# Binding a helix-and-loop surface of ribosomal RNA methyltransferase H

The surface under the binder is formed by target helices and their flanking loops, with nonpolar side chains bordered by charged and polar ones. It belongs to ribosomal RNA large subunit methyltransferase H from a Paracoccaceae bacterium. Structures and effects on binding all come from computation, and none is measured.

Target sequence: MHIHICAVGRMKRGPTLDLCADYQQRFNRNGRLLGFKTINLIEIETKTKSDQEMEAQSLERLIPKGTTLIGLDEFGEQLNSTEFAHLLKDMREQNKSDLGFVIGGADGLSPKFKSSCTKLISFGRMVWPHMLVRVMLSEQLYRASTILLKSPYHRV

Starting minibinder, 76 residues: HSSFSSDEQFERVIDFLLRALMRLEREGDINLMAVLQKVFGSPEGSAFMQKLYEALENGDDDEDAFAAAFEDFIAQ

Folding the sequences together gives this model.
């Protein structure tokens, strides 16, 4: 199964990019044993006149047709790490060819784009600094891969 | 709601936070989400980030001192 991280905005050099790359590399190593391909990064540039709908249209053009979409949204379902790991496993077992995680711009995903997502998830009911959302997703993907490879030893 | 006054200064604050976090990650397994929730999801975290913001604004950019203070904060 192909996994796409689809995001509005390109990351600058720095610790944010370094953490994303590190977590994604760790996921890619584990993912080979789980039937996941190397994470594909789909980024769009922010434009002076960009808005949520233009951002959504740009992402839709680059995302492979038939991709199952999971949007990151403040009001999405909060999953613990075990539940997130099971989400990945279930998509793989349903023979989904492409799974895309979508991160909107600073103002979030457009309402129309959210309605096209199979699921909306959240890392909490707070507004995260936009630059951190991709780091959190990358870490959660890595953590999910460790759960699926190893005996799931979760603390209550 | 952050007390931060500009995007550039806020980016500096986040960069310092993430460098300290990268040091912790090298030293042992950390739960990134739990750390970020403590920093951004609590009044104690807001107070800690405000102190970092003020230190950087005053030109105090000692990464080693900040990393030590961050480790103490997370251990609470």
């Amino acid at each position: 199964m192909h996994i796409h991280i689809c995001a509005v905005g390109r990351m600058k050099r720095g610790p944010t990019l370094d953490l994303c790359a590190d977590y994604q590399q760790r996921f890619n190593r584990n993912g080979r044993l789980l039937g996941f391909k190397t994470i594909n990064l789909i980024e769009i540039e922010t434009k002076t006149k960009s808005d949520q709908e233009m951002e959504a249209q740009s992402l839709e053009r680059l995302i492979p047709k038939g991709t199952t979409l999971i949007g990151l949204d403040e009001f999405g379902e909060q999953l613990n790490s075990t539940e997130f790991a099971h989400l990945l496993k279930d998509m793989r077992e349903q023979n989904k060819s492409d799974l895309g995680f979508v991160i909107g711009g600073a103002d979030g995903l457009s309402p129309k784009f959210k309605s096209s997502c199979t699921k909306l998830i959240s890392f909490g009911r707070m507004v995260w600094p936009h630059m951190l959302v991709r780091v959190m997703l990358s870490e959660q993907l890595y953590r999910a891969s460790t759960i699926l490879l190893k005996s799931p030893y979760h603390r209550v | 709601h952050s007390s931060f006054s500009s995007d550039e200064q806020f980016e500096r604050v986040i960069d310092f936070l993430l460098r300290a976090l990268m040091r912790l990650e090298r030293e042992g397994d950390i739960n990134l989400m739990a750390v970020l929730q403590k920093v951004f999801g609590s009044p104690e975290g807001s107070a800690f980030m405000q102190k970092l913001y003020e230190a950087l604004e005053n030109g105090d950019d000692d990464e080693d001192a900040f990393a030590a203070a961050f480790e103490d904060f997370i251990a609470q």

The binder's first helix lies along target P15, L19 and Y23, a loop passes target R143, and its second helix covers target W128, L132 and M136. Each variant is compared with the template, the best design so far. Replacements are always in the binder.

## The two helices and their connecting loop

The first variant combines F10→L, L18→F, E25→K and G41→S, and computed binding goes down sharply. In the first helix, binder F18 reaches more of the target, adding L19 and V135, but binder L10 loses the phenylalanine's contact with target P129. K25 trades a salt bridge to target R26 for one to D22, leaving it beside R26's positive charge and without the hydrogen bond to Y23. S41, in the second helix, only grazes the target. These losses may outweigh the extra packing.

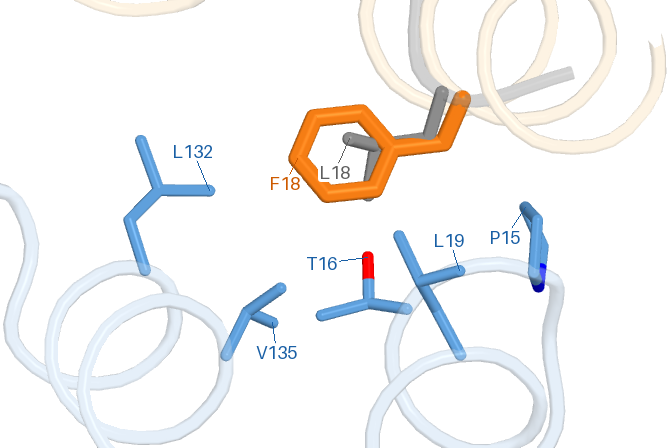
L18→F near target P15, T16, L19, L132 and V135, with the old side chain gray, the new one orange and the target's residues blue. Dashes in these pictures mark polar contacts in a single prediction; only those that persist from model to model count as bonds in the text.

D15→Y, L18→K, L32→Y and Q37→F together are predicted to weaken binding greatly. No reliable complex emerges, so the new contacts are unknown. Binder L18 lies against target P15, T16 and L132, a plausibly poor setting for a charge. The other replacements put bulky rings near target P15, V135 and W128.

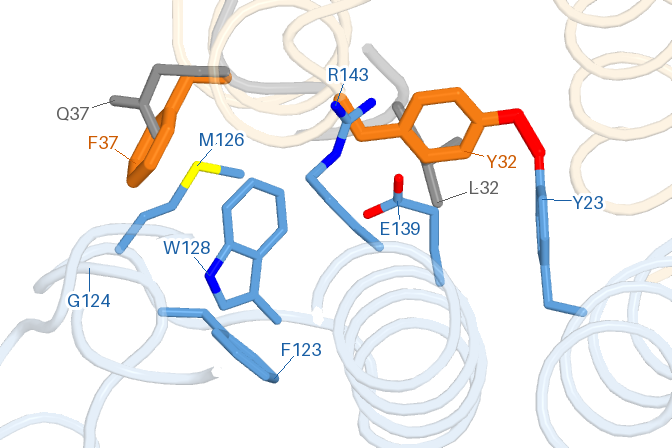
L32→Y and Q37→F with target Y23, F123, W128, E139 and R143.

With D29→P and Q37→H, computed binding goes up. In the binder's loop, proline settles against target Y153, where aspartate has no steady partner, and it may also stiffen the turn. In the second helix, glutamine only brushes target M126 and W128, whereas histidine's ring rests on W128 and hydrogen-bonds to the F123 backbone. Either could explain the gain, and both enter the template.

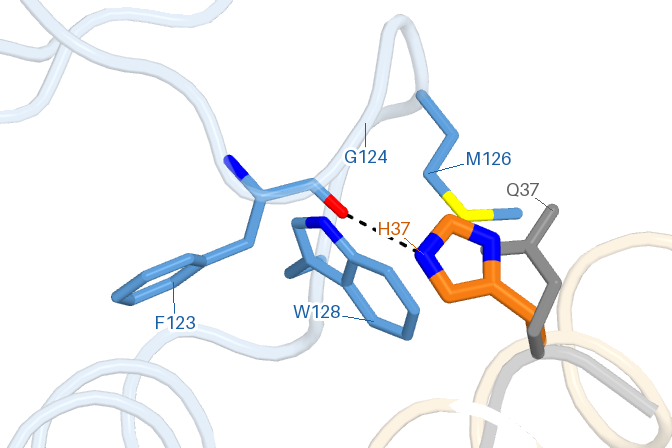
Q37→H beside target F123, G124, M126 and W128.

## The nonpolar middle of the interface

I14→Q with L32→R is predicted to weaken binding substantially. The binder shifts to a different pose. Its Q14 hydrogen-bonds to target T16 but gives up isoleucine's packing on M131 and L132. Binder R32 finds no steady partner, although the leucine it replaces touches target Y23 and the acidic E139. Polar groups appear to be poor substitutes at one or both sites.

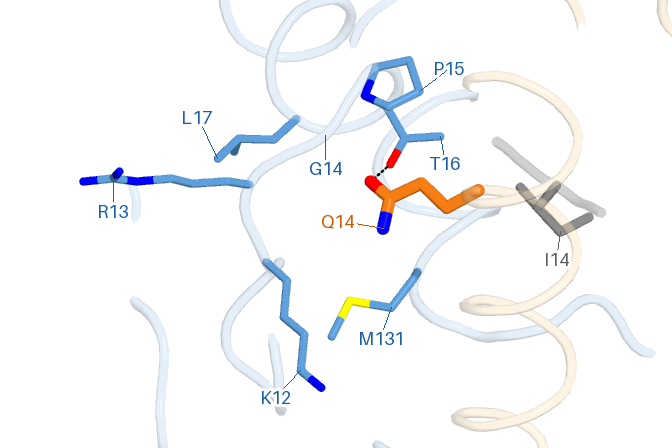
I14→Q among target K12, P15, T16 and M131.

Computed binding also goes down steeply for E25→D, M33→L, L36→V and F40→R, with no dependable pose to inspect. In the template, binder M33, L36 and F40 cover target F123, W128, P129, L132 and M136. Shortening side chains and adding a charge could spoil that greasy patch, while binder D25 may fall short of target R26.

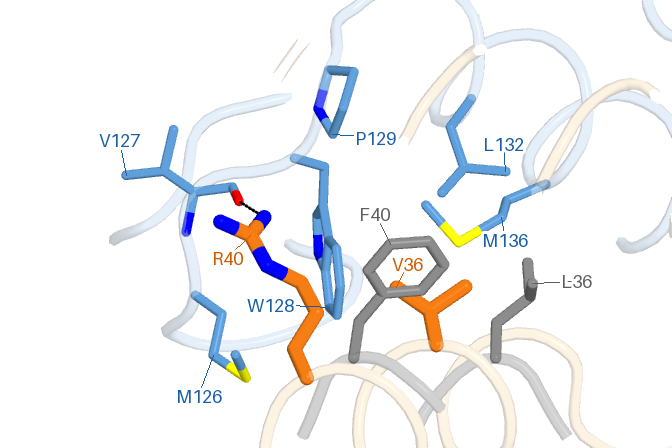
F40→R and L36→V near target W128, P129, L132 and M136.

The pair E25→N and L32→E is predicted to weaken binding severely. The binder cannot be placed with confidence. Asparagine lacks the charge for binder E25's salt bridge to target R26, and a glutamate in the template's position 32 would face target E139, so lost attraction and added repulsion are both possible.

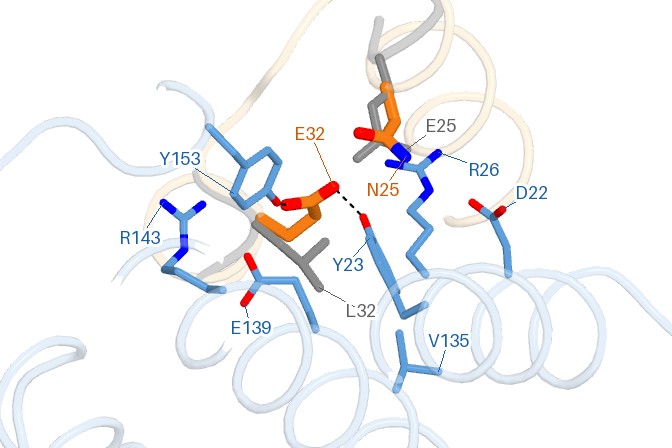
L32→E and E25→N with target D22, Y23, R26 and E139.

For I14→R, L32→M, M33→Y and G41→Y, computed binding goes far down. Again the pose is unresolved. Arginine brings a charge to where binder I14 meets target M131 and L132, and the tyrosines add bulk to the second helix near target F123 and M126. The milder methionine replacement cannot be judged in this company.

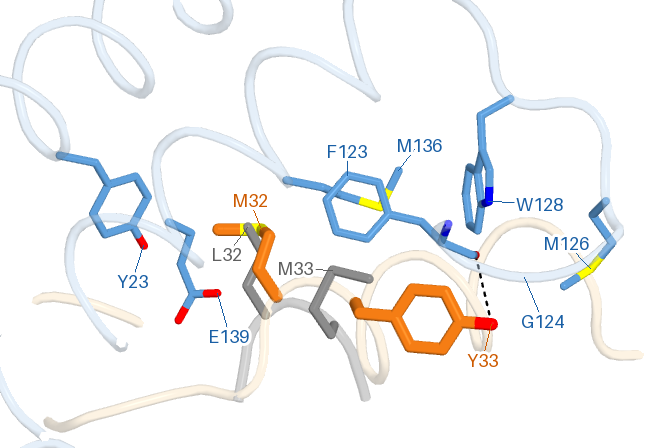
L32→M and M33→Y near target Y23, F123, M136 and E139.

## The first helix along target P15 to R26

R19→Y plus E25→Y is predicted to weaken binding by a wide margin. Binder Y25 looks well connected, lying against target L19, D22 and Y23 and hydrogen-bonding to D22 and R26, but it cannot form a salt bridge. Binder Y19 scarcely reaches target P15, on which the arginine rests, and binder E11 loses its salt bridge to target K12. The new hydrogen bonds apparently do not make up for these losses.

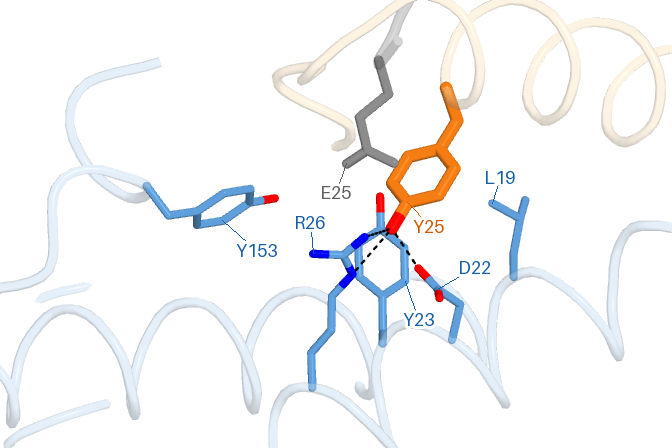
E25→Y beside target L19, D22, Y23 and R26.

Computed binding goes down with R19→K and E25→I. Lysine preserves the contact with target P15, but isoleucine only skims target L19, Y23 and R26. The lost hydrogen bond and salt bridge of binder E25 are the likelier cause, although binder I14 also leaves target L132. New loop contacts with target V156 do not rescue the variant.

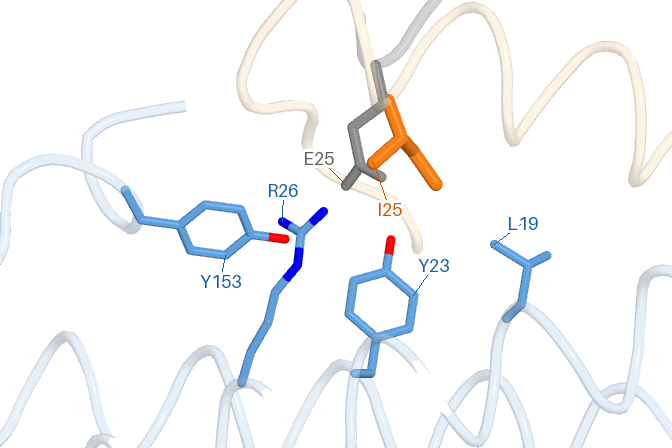
E25→I near target L19, Y23, R26 and Y153.

L18→M and L32→V leave computed binding essentially unchanged. Binder M18 keeps target P15, T16 and L132 while releasing L19, and binder V32 meets target Y23 and E139 just as leucine does. Both sites seem to tolerate these modest nonpolar exchanges. The template stays as it is.

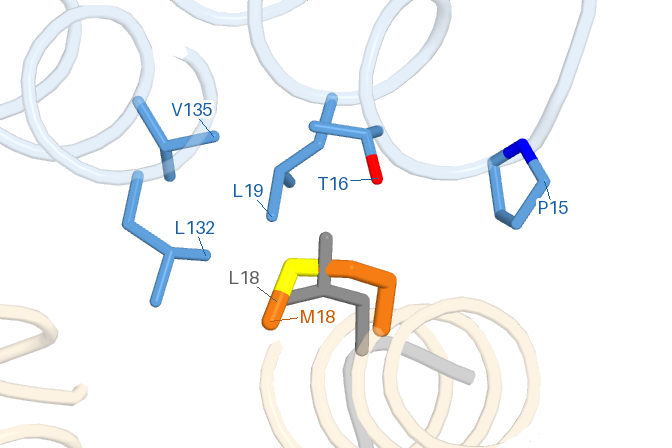
L18→M among target P15, T16, L19, L132 and V135.

A variant carrying M22→R and M33→L is predicted to weaken binding. In the first helix, R22 gains a salt bridge to target D18 and stays on L19, but leaves P15. In the second, L33 retains target F123 and M136 without reaching Q140. Branched leucine may fit this site less well than flexible methionine, though the pair does not separate the effects.

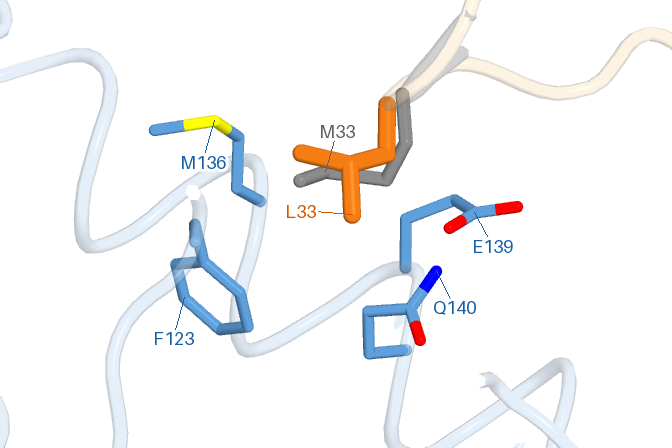
M33→L with target F123, M136, E139 and Q140.

When R19→Y is paired with H37→I, computed binding goes down. Binder Y19 again makes only glancing contact with target P15. Binder I37 lies against target M126 and W128, but its side chain cannot supply histidine's hydrogen bond to the F123 backbone. Either loss could matter.

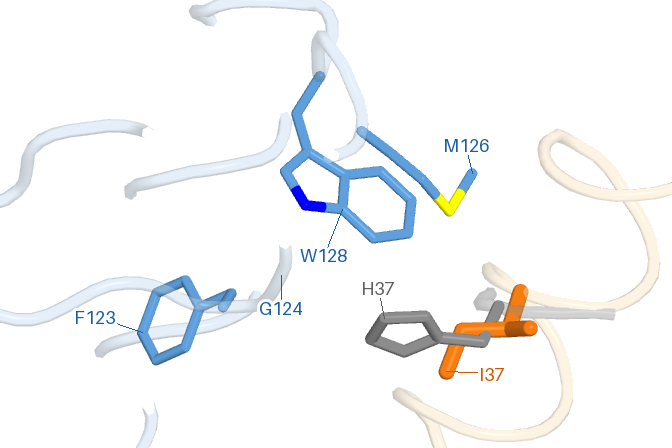
H37→I beside target F123, G124, M126 and W128.

L18→A together with R19→L is predicted to strengthen binding. Binder A18 keeps target P15 and T16 while giving up L19 and L132, and binder L19 takes over arginine's contact with P15. Nearby, binder D15 gains a hydrogen bond to target T16, and binder L21 now meets target L19. The smaller side chain at 18 may let the helix seat differently, though leucine's share is unknown. Both replacements join the template.

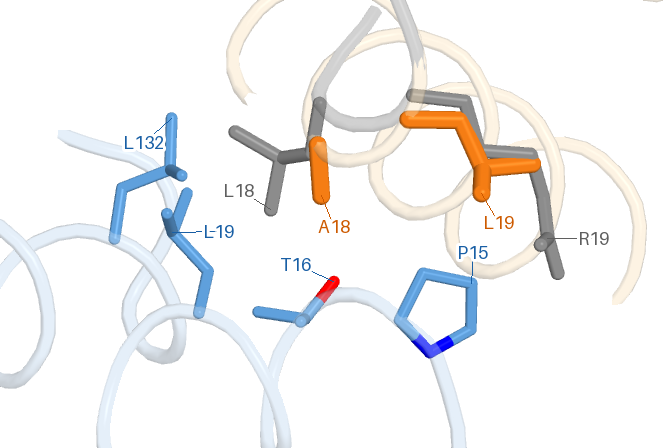
L18→A and R19→L near target P15, T16, L19 and L132.

## The rim and the nonpolar patch around target L132

With F4→Y, M22→R, N31→D and F40→Y, computed binding goes up. The replaced residues' contacts offer little explanation. Near the binder's N-terminus, position 4 has no steady target contact either way. R22 loses methionine's packing on target P15 and L19, and the loop's D31 loses a hydrogen bond to the target V156 backbone. Binder Y40 covers target W128, P129 and L132 as phenylalanine does. The gain may be indirect, since binder I14 now reaches target T16 and binder L17 reaches L132. All four replacements pass into the template.

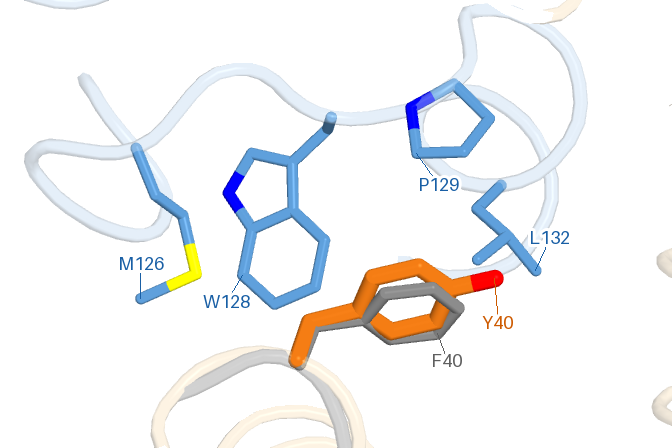
Binder F40→Y with target M126, W128, P129 and L132.

E25→A with M33→L is predicted to weaken binding. Alanine gives up the hydrogen bond to target Y23 and the salt bridge to R26, and leucine again misses target Q140. Binder E11 and I14 also slip off target M131. Neither a new salt bridge from binder R22 to target D18 nor the removal of an acid beside target D22 appears to compensate.

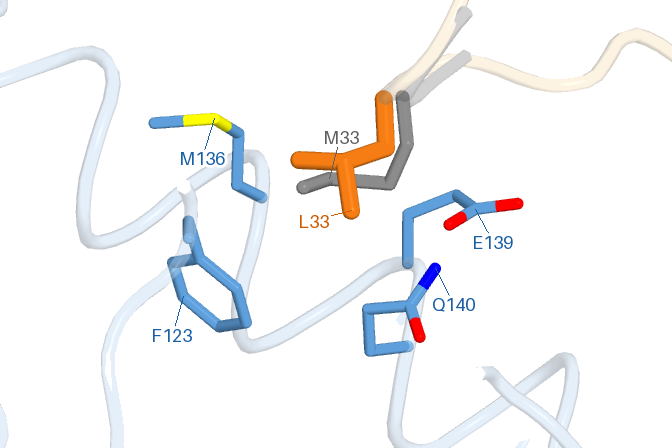
M33→L near target F123, M136, E139 and Q140.

Computed binding goes down for A20→V and M33→L as well. Position 20, in the first helix, has no steady target contact before or after, and this time binder L33 keeps target F123, M136 and Q140. Loss of Q140 therefore cannot explain every setback involving this leucine. Binder I14 leaves target T16, but the cause remains unclear: leucine may fit subtly worse, or valine may suit the helix less than alanine does.

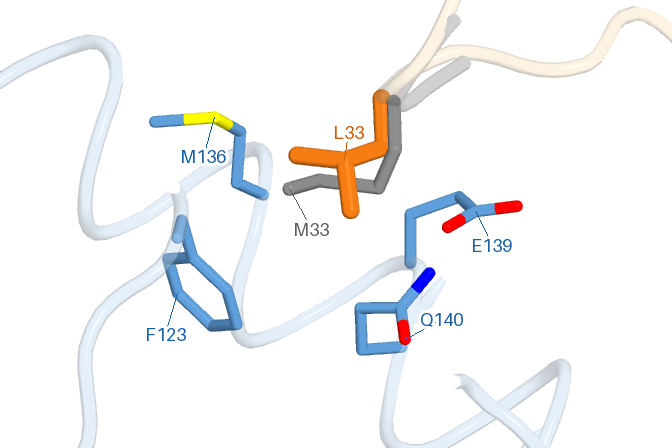
M33→L alongside target F123, M136, E139 and Q140.

The combination of I14→Y, A18→N, I30→N and M33→A is predicted to weaken binding drastically. In an altered pose, binder Y14 and N18 both hydrogen-bond to target T16, but position 14 leaves target P129 and L132. The loop loses its backbone hydrogen bond to target R143, and binder A33 touches target Y23 instead of F123, M136 and Q140. Added polar contacts seem unable to replace the nonpolar anchors.

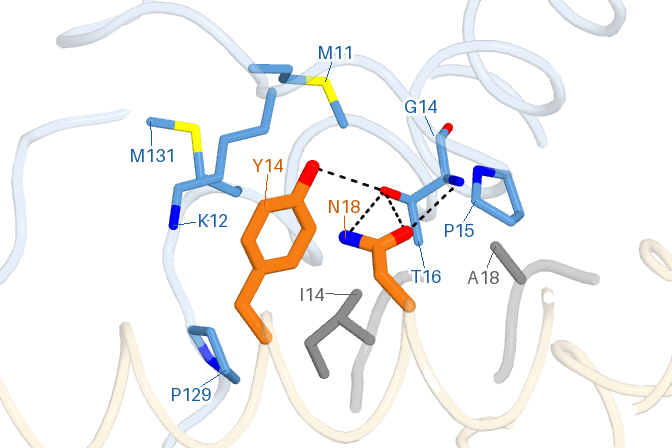
I14→Y and A18→N near target M11, K12, P15, T16 and M131.

S5→A, E11→D, L17→V and L32→Y make computed binding go down. Position 5, near the N-terminus, stays clear of the target. Binder D11 keeps the salt bridge to target K12 but loses M131, and binder V17 hardly reaches target L132. Binder Y32 retains target V135 and E139, adds L19 and Y23, and hydrogen-bonds to Y23. The shortened first-helix side chains may cost more than the tyrosine offers.

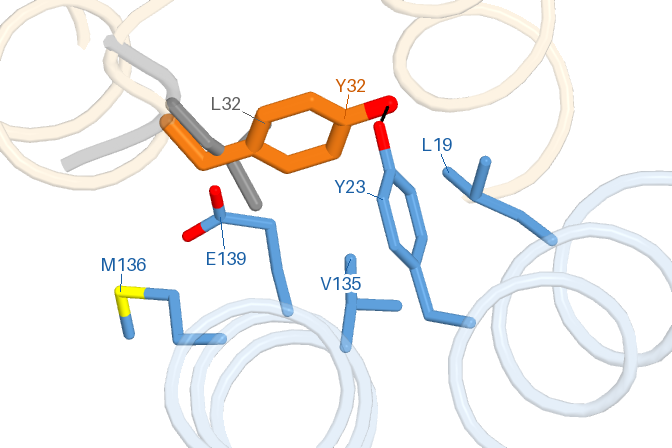
L32→Y among target L19, Y23, V135, M136 and E139.

## The whole interface

The best design carries F4→Y, L18→A, R19→L, M22→R, D29→P, N31→D, Q37→H and F40→Y. Its interface is modelled with confidence, and it is predicted to bind far more strongly than the starting design.

Its sequence: HSSYSSDEQFERVIDFLALALRRLEREGPIDLMAVLHKVYGSPEGSAFMQKLYEALENGDDDEDAFAAAFEDFIAQ

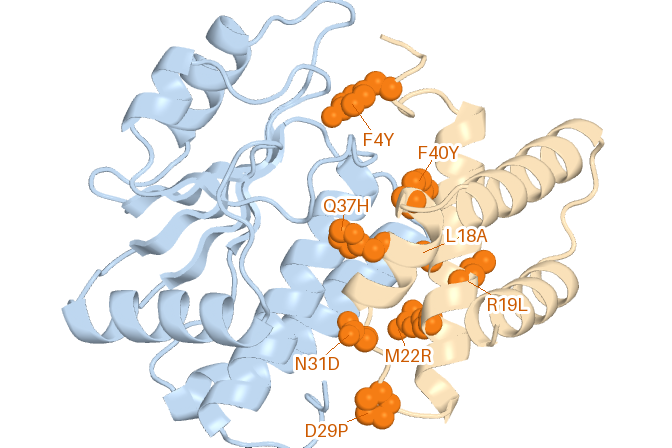
The final complex, with the target pale blue, the binder pale orange and side chains that differ from the start as orange spheres.

The predictions favor a nonpolar center, though every inference here rests on replacements made in groups. Binder I14 and L17 cover target L132, with I14 also reaching P129 and M131. On the second helix, methionine is preferred at 33 against target F123, M136 and Q140, with L36 on W128 and M136, and an aromatic ring at 40 over W128, P129 and L132. Position 32 suits leucine or valine. Near target P15, the favored pairing is a small alanine at binder 18 with leucine at 19.

Around that center, the predictions favor particular polar partners: binder E25 for target Y23 and R26, E11 for target K12, D15 for target T16, and H37 for the target F123 backbone. In the loop, binder P29 rests on target Y153 and the backbone of I30 bonds to target R143. Every variant that replaces binder I14, E25 or M33 is predicted to bind more weakly. The predictions also argue against charges at binder 14, 18, 32 or 40, and against trading nonpolar packing or the R26 salt bridge for extra hydrogen bonds.